Shaping a nanobody against a helical surface of a DUF2383 protein

The starting design is a 125-residue nanobody that sits across the helices of a DUF2383 domain-containing protein from Sphingomonas sp. YR710, reaching them mainly through CDR2 and CDR3. All structures and outcomes described here are model predictions, and none has been measured. Residues are numbered sequentially along each chain, without an antibody numbering scheme.

Target sequence: MGEQREHPAVIGLLIGVTRKMIDSAIAFEVAASEARNFSYYAVLEQRASERRLVATRFQSLLRSLGHRPPLRGTFMALARRVIGRILHRLFANEAIIIGLFNRAEEKSVASFEELLNHRDISERTRAVIEHEYKSVSDGYIMFQELEAELTHRNLGGDW

Starting design: QVQLQESGGGTVQPGGSLKLSCSAAPELFRSLQIMGWFRQAPGQEREFVAGITRLVGRTYYADSVKGRFTISRDNAMNAVYLQMNSVKAEDTAVYYCAASRSVLLEDFRENPDYWGQGTQVTVSS

The two are predicted to dock like this:
Amino acid sequence: MGEQREHPAVIGLLIGVTRKMIDSAIAFEVAASEARNFSYYAVLEQRASERRLVATRFQSLLRSLGHRPPLRGTFMALARRVIGRILHRLFANEAIIIGLFNRAEEKSVASFEELLNHRDISERTRAVIEHEYKSVSDGYIMFQELEAELTHRNLGGDW
Amino acid sequence: QVQLQESGGGTVQPGGSLKLSCSAAPELFRSLQIMGWFRQAPGQEREFVAGITRLVGRTYYADSVKGRFTISRDNAMNAVYLQMNSVKAEDTAVYYCAASRSVLLEDFRENPDYWGQGTQVTVSS
């Protein structure tokens, strides 16, 4: 009995956030594979890699708390192909694609903030999540700036 | 050196409304995670009023102001606002803008990193 017990509500939220990180990684991976000629290709790949790392760290945290972590996201291999077809059809407009990711990322950040400020969260668990929050929030800020830049470019403001 | 700039204080009748504003330089604002308001009435300790997270705008309120006060943000203007409605005599205080680099409400409530100069709100007939 060397493991700390964590409130069940916190565990449920942590499992949910872990699944969101896996889903986000898949979505960024698919988007990167569709964006090979876009200037944003490296950004999409970097975000996918970072989300995989966050998911891995949360899986380890869940194991240390005595819980079996989710190993797959909400979507399976079939959903990956469906996402790819949808993104392929939308890829003619980079601003739309980046905007969709910003909306999804906002929900992810909100889930982290909910978990971090949960009344019953232990200090150890909060510290781990807070460390990963900085990475996720910094990436979200970068995508907001990217969306703003793409929107201005599409309006032709500098022409 | 003033890092948070407050405005909007004054005198208001009971039941009236008042809006406070607080802004920060863009570079500072980008580093902040929670901004909000405290107040201090004469002879009382400074107390938390409201807070809002910068990125996604989650809001927090003291029980004494819930339903009457609304905190909001405008990230383009690097600012937060406190809309005070249905004000009562007990709302008379110096209101201070405050901010924290931590996203934790507990850190904001206990020891925010930055304070404004304070603005007087007086509720009287």
């Amino acid at each position: 009995m060397g493991e700390q017990r964590e409130h069940p509500a916190v565990i449920g939220l942590l499992i949910g956030v872990t699944r969101k990180m896996i889903d986000s990684a898949i979505a960024f991976e698919v988007a990167a594979s569709e964006a090979r000629n876009f200037s944003y290709y490296a950004v999409l790949e970097q975000r996918a890699s970072e989300r995989r790392l966050v998911a891995t760290r949360f899986q380890s945290l869940l194991r240390s708390l005595g819980h079996r972590p989710p190993l797959r996201g909400t979507f399976m291999a079939l959903a990956r192909r469906v996402i790819g077809r949808i993104l392929h059809r939308l890829f003619a407009n980079e601003a739309i694609i980046i905007g969709l990711f910003n909306r999804a990322e906002e929900k992810s950040v909100a889930s982290f903030e909910e978990l971090l400020n949960h009344r019953d969260i232990s200090e150890r668990t909060r510290a781990v999540i807070e460390h990963e929050y900085k990475s996720v929030s910094d990436g979200y800020i970068m995508f907001q700036e990217l969306e703003a830049e793409l929107t201005h470019r599409n309006l032709g403001g500098d022409w | 050196q003033v890092q948070l700039q407050e405005s909007g204080g004054g005198t208001v009748q009971p039941g009236g409304s008042l809006k406070l504003s607080c802004s920060a330089a863009p570079e500072l604002f980008r580093s902040l995670q929670i901004m909000g308001w405290f107040r201090q009435a004469p002879g009382q300790e400074r107390e938390f009023v409201a807070g809002i997270t910068r990125l996604v705008g989650r809001t927090y309120y003291a029980d004494s102001v819930k339903g009457r006060f609304t905190i909001s943000r405008d990230n383009a203007m690097n600012a937060v606002y406190l809309q005070m409605n249905s004000v009562k005599a007990e709302d008379t205080a110096v209101y201070y803008c405050a901010a924290s680099r931590s996203v934790l409400l507990e850190d904001f409530r206990e020891n925010p990193d930055y304070w404004g100069q304070g603005t007087q709100v007086t509720v009287s007939s």

In CDR2, L55 lies against target V109, S137, Y140 and I141, and V56 against target E106, V109, A110 and E113. Binder T53 hydrogen-bonds to target E113, R58 rests along target E113 and E114, and Y60 hydrogen-bonds to target N117. In CDR3, V103 meets target E113 and Y133, L104 meets target L116, R126 and E130, and the backbones of V103 and L105 hydrogen-bond to target N117. Binder E106 forms a salt bridge with target R126, while binder D107 sits near the like charge of target E130. From CDR1, Q33 hydrogen-bonds to target Y133. Every edit below is made to the binder and judged against the working design, the best one so far.

With T59A in CDR2 and L104I in CDR3, the nanobody is predicted to bind more tightly. Neither side chain at position 59 keeps in contact with the target, and I104 meets the same target residues as the leucine: L116, R126 and E130. Isoleucine branches closer to the backbone and may fit better against the leucine and the aliphatic stems of the charged residues, but the contacts do not show which edit helps. Both are carried into the working design.

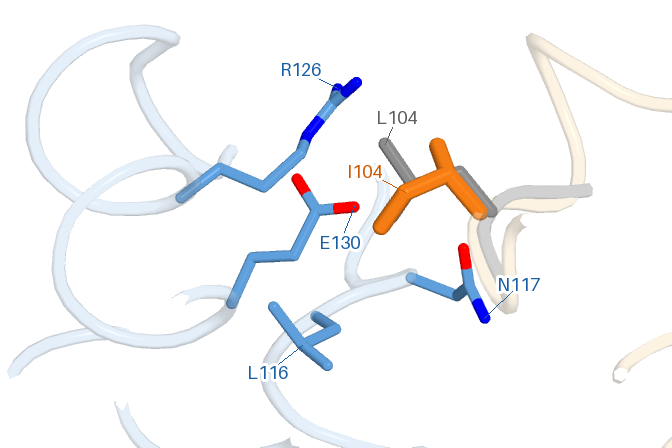
L104I beside target L116, N117, R126 and E130, with the old side chain in gray, the new in orange and the target's residues in blue. Dashes in these pictures mark polar contacts in a single prediction; the description keeps to bonds found in a majority of the models.

Should L55Y and V103T be adopted, the target is expected to be held far more weakly. Y55 keeps the leucine's partners and adds target Y133. T103, however, only grazes the target, giving up the valine's close fit with target E113 and Y133 and its backbone bond to N117. Binder Y60 also leaves target N117, and new salt bridges from binder D107 and E110 to target R119 do not compensate. A hydroxyl may be unwelcome at 103, or the larger ring at 55 may displace the loops. Neither edit is kept.

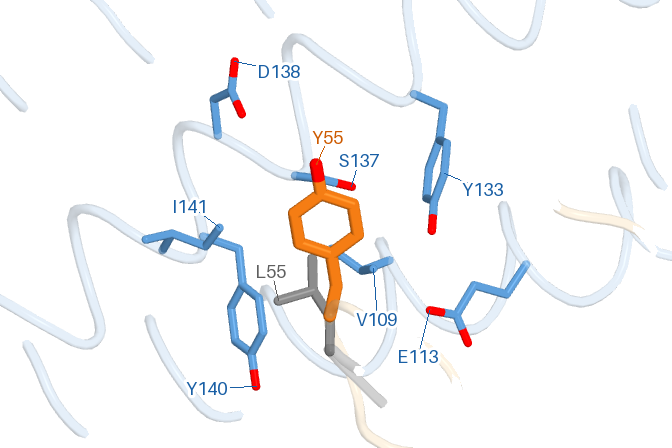
L55Y among target V109, Y133, S137, Y140 and I141.

The prediction is that T53A with L105R weakens binding. Alanine has no hydroxyl to offer target E113, so the hydrogen bond from 53 disappears and little contact remains. R105 preserves the backbone bond to target N117 and lies against that residue, while binder Y60 parts from it. The lost hydrogen bonds are a plausible cause, though the two edits cannot be separated, and the working design stands.

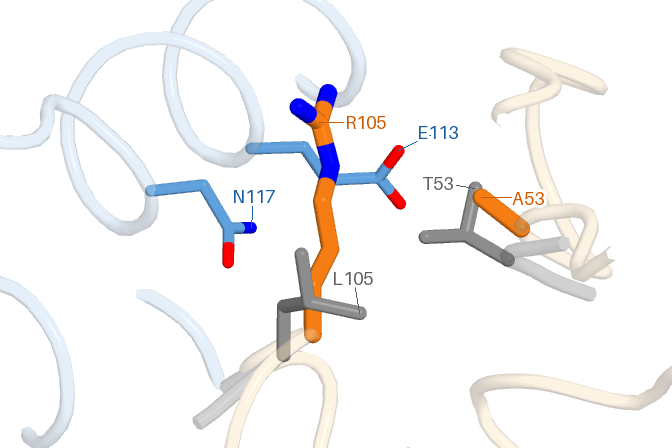
T53A and L105R with target E113 and N117.

For the variant with R54I and V103L, predicted binding deteriorates sharply. R54 only brushes target I141, and isoleucine makes no lasting contact. L103 retains the valine's contacts, but binder Y60 loses its hydrogen bond to target N117 and binder E106 its salt bridge to target R126. The longer side chain may push CDR3 out of position, although R54I could also contribute. Both are dropped.

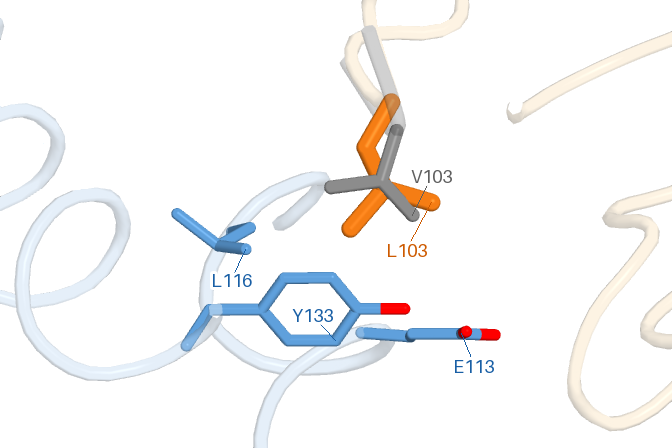
V103L near target E113, L116 and Y133.

With E106V in CDR3, the nanobody is predicted to bind about as well as the working design. The salt bridge to target R126 goes, and valine puts no contact in its place. The ion pair therefore seems to contribute little, as is common when water competes for both charges. With nothing gained, the glutamate stays.

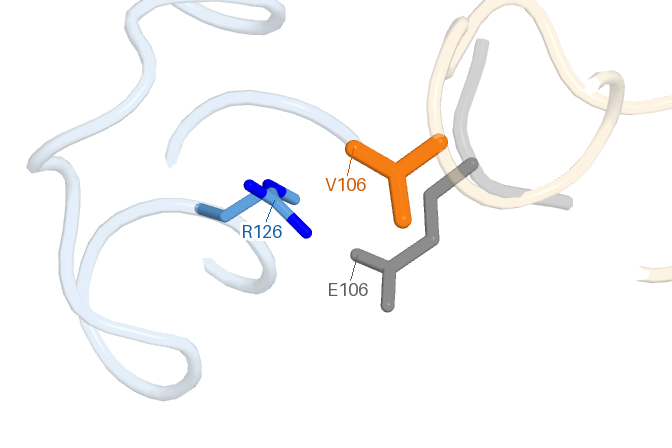
Binder edit E106V and target R126.

Should L55S and R58L be adopted, the modelled hold on the target becomes far weaker. The binder can no longer be placed reliably, so its new contacts cannot be read. Serine removes the hydrophobic bulk that lay against target V109, S137, Y140 and I141, and leucine brings a nonpolar group next to target E114. Either could be costly, and neither is retained.

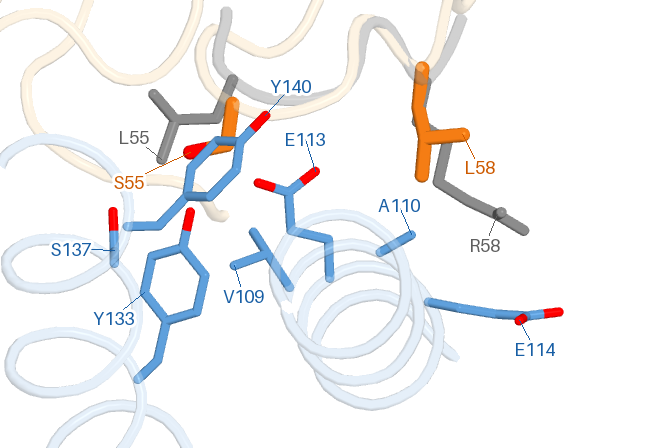
L55S and R58L with target V109, E113, E114, S137 and Y140.

Together, R54F and E106L are expected to weaken binding. Neither new side chain settles on the target, so the faint contact with target I141 and the salt bridge to R126 are lost, and binder Y60 comes away from target N117. Since valine at 106 is tolerated, suspicion falls more on position 54, where both hydrophobic replacements occur in poorer designs, though never alone. The working design is unchanged.

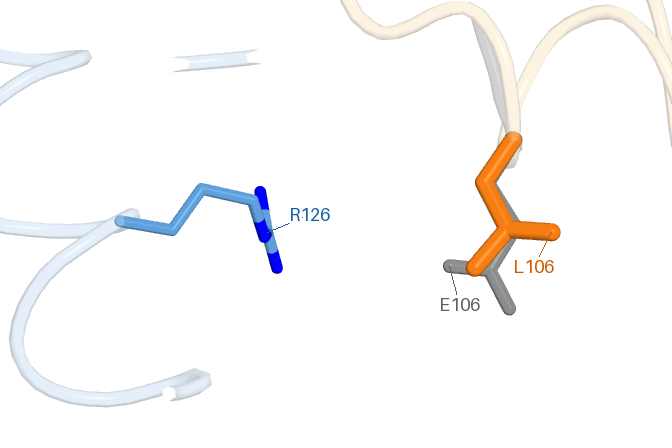
Binder edit E106L and target R126.

For the R58S variant, predicted binding improves. The arginine lies along target E114 without forming a salt bridge, whereas serine hydrogen-bonds to target E113, joining binder T53 on that carboxylate. Binder L105 also settles against target N117, although L55 slips off target V109. A short, well-placed donor seems to serve this acidic patch better than a long, flexible cation. R58S enters the working design.

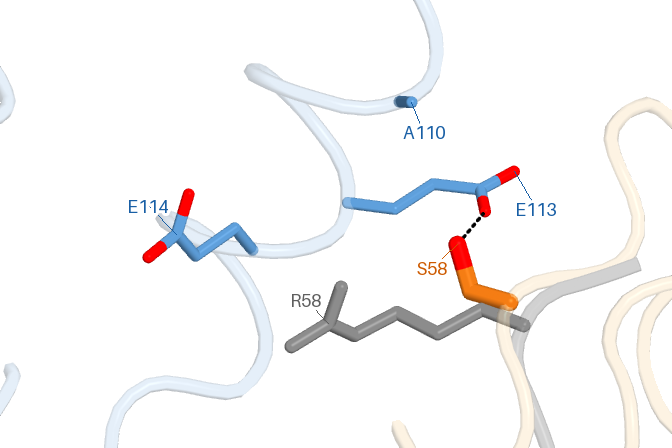
R58S next to target A110, E113 and E114.

With T53Y and Y60K, the nanobody is predicted to bind far more loosely, and no trustworthy placement emerges. The edits replace the threonine that bonds to target E113 and the tyrosine that bonds to and rests on target N117. A ring may be too large at 53, and a flexible lysine may be a poor substitute for the ring at 60. Both edits are discarded.

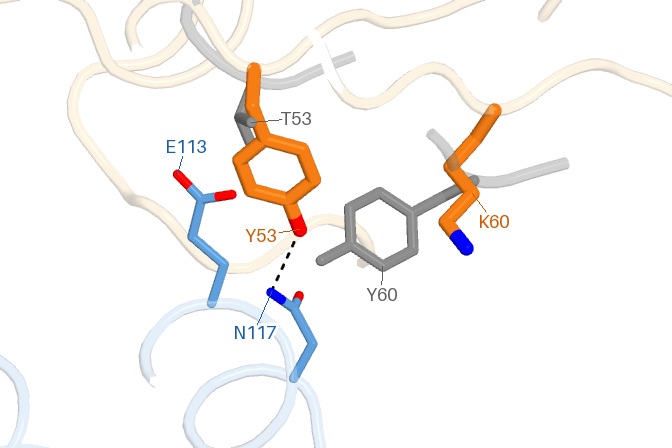
T53Y and Y60K with target E113 and N117.

Should I104Y be adopted, the target is expected to be held much more weakly. Tyrosine keeps the contacts with target L116, R126 and E130 and even adds a hydrogen bond to E130, while binder V56 gains contact with target Y140. At target N117, however, binder Y60 loses its hydrogen bond and L105 its close fit. The ring probably needs more room than leucine or isoleucine and disturbs the neighbouring contacts. Isoleucine stays.

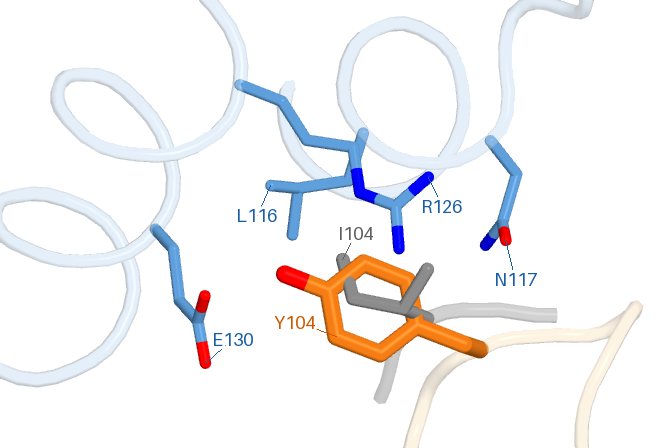
I104Y beside target L116, N117, R126 and E130.

The prediction for V56T combined with I104Y is again a large weakening. T56 keeps the valine's partners and hydrogen-bonds to target E113, Y104 bonds to target E130, and binder R73 gains a salt bridge to target E106. Meanwhile binder Y60 leaves target N117, and L55 leaves target S137. The added polar contacts do not rescue the tyrosine, which is enough by itself to cause a large loss, and the pair is set aside.

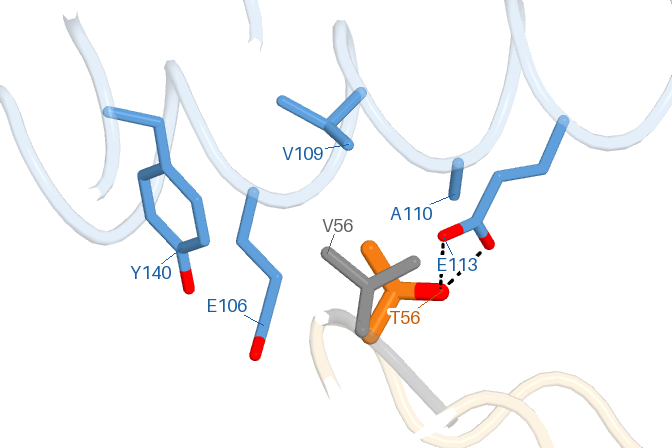
V56T among target E106, V109, A110, E113 and Y140.

For V56T alone, predicted binding deteriorates. Threonine has nearly the shape of valine, touches the same target E106, V109, A110 and E113, and adds a hydrogen bond to E113. Shielding a hydroxyl from water beside the nonpolar V109 and A110 may cost more than that bond repays. Valine is retained.

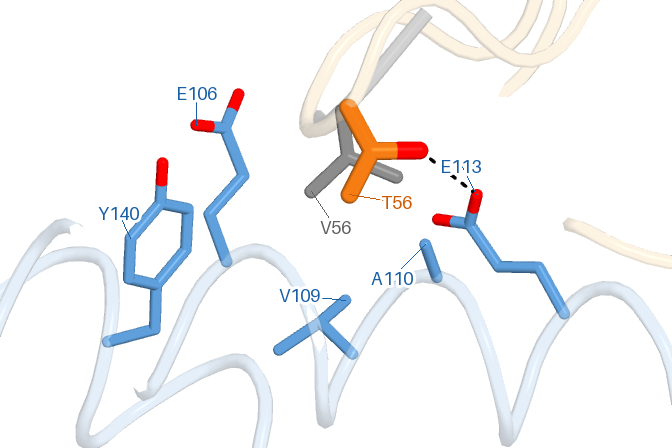
V56T with target E106, V109, A110 and E113.

With S102Y in CDR3, the nanobody is predicted to bind much more loosely. Serine and tyrosine alike merely skim target E130, and the one other change is that binder Y60 no longer rests against target N117. These contacts do not explain so large a loss, though the loop's shape may depend on a small residue here. The serine remains.

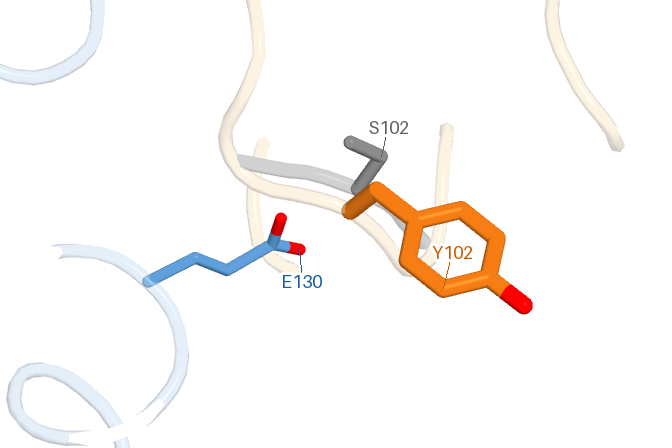
S102Y near target E130.

Should R30S in CDR1 and S58R be adopted, the modelled hold on the target weakens. Position 30 has no persistent target contact with either side chain. The restored arginine lies along target E113 and E114 without the serine's hydrogen bond, and binder L55 returns to target V109 as L105 loosens from N117. This largely reverses the effects of R58S and supports serine at 58, although R30S is not tested alone. Neither edit is carried forward.

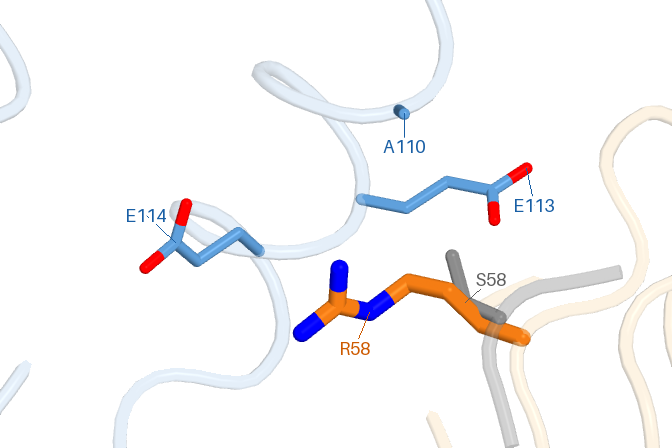
S58R next to target A110, E113 and E114.

V103Y with E106Q is expected to weaken binding greatly. Y103 still meets target Y133 but loses the contact with E113 and the backbone bond to N117, and Q106 lets go of target R126. Binder L55 regains target V109 and Y60 bonds to the backbone of target E113, without making up the difference. Because the salt bridge appears dispensable, a poor fit of the ring at 103 is the likelier cause. The pair is not kept.

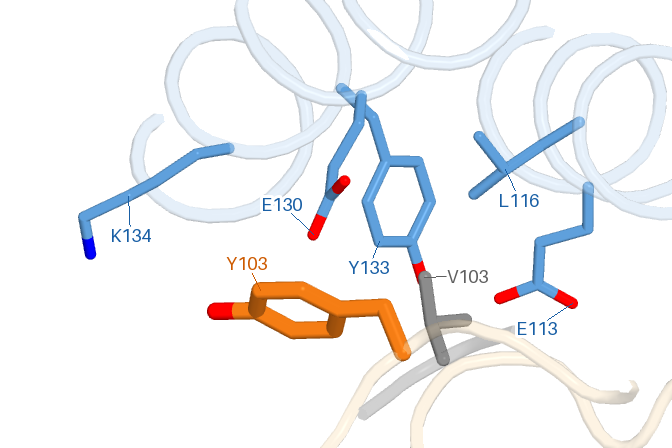
V103Y near target E113, L116, E130 and Y133.

For the L105Q variant, predicted binding deteriorates. Glutamine keeps both the backbone bond and the close contact with target N117, but binder Y60 separates from that residue and S58 loses its bond to target E113. Binder Q33 gains a bond to target Y133 and L55 touches target V109, evidently too little in exchange. Arginine at 105 also coincides with Y60 leaving, so leucine may help hold the tyrosine in place, and it stays.

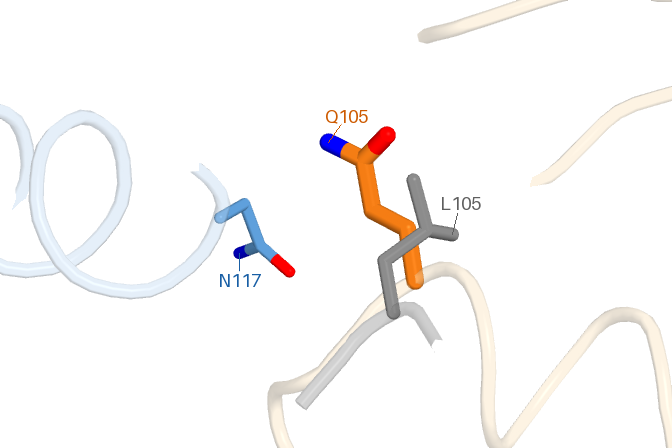
L105Q beside target N117.

The best design overall thus carries R58S, T59A and L104I. It is predicted to bind far better than the starting design, with moderate confidence in the modelled interface.

Final design: QVQLQESGGGTVQPGGSLKLSCSAAPELFRSLQIMGWFRQAPGQEREFVAGITRLVGSAYYADSVKGRFTISRDNAMNAVYLQMNSVKAEDTAVYYCAASRSVILEDFRENPDYWGQGTQVTVSS

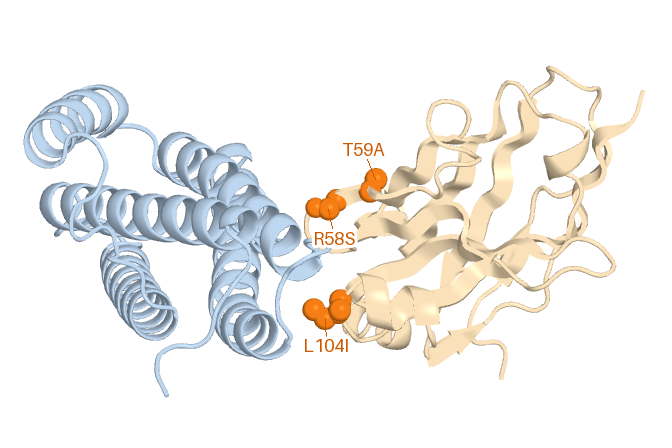
The whole final complex, with the target in pale blue, the binder in pale orange and the side chains that differ from the start as orange spheres.

Against this target, the predictions favor a binder organized around target E113 and N117. E113 is best served by small hydroxyl side chains, binder T53 and S58. N117 is held by binder Y60 and the backbones of V103 and L105, and many of the poorer designs loosen the Y60 contact. Around these bonds, the predictions favor compact aliphatic side chains: L55 against target S137 and I141, V56 against V109 and A110, V103 against E113 and Y133, I104 against L116, R126 and E130, and L105 beside N117. The support for binder positions 53, 55, 60 and 103 comes from paired edits and is less direct, while the salt bridge from binder E106 appears optional.

The predictions disfavor tyrosine at binder positions 102 and 104, and probably at 103, as well as polar replacements at 56 and 105 and a return to arginine at 58. An extra hydrogen bond or salt bridge is not expected to help when it comes at the expense of the nonpolar fit or the existing hold on target N117.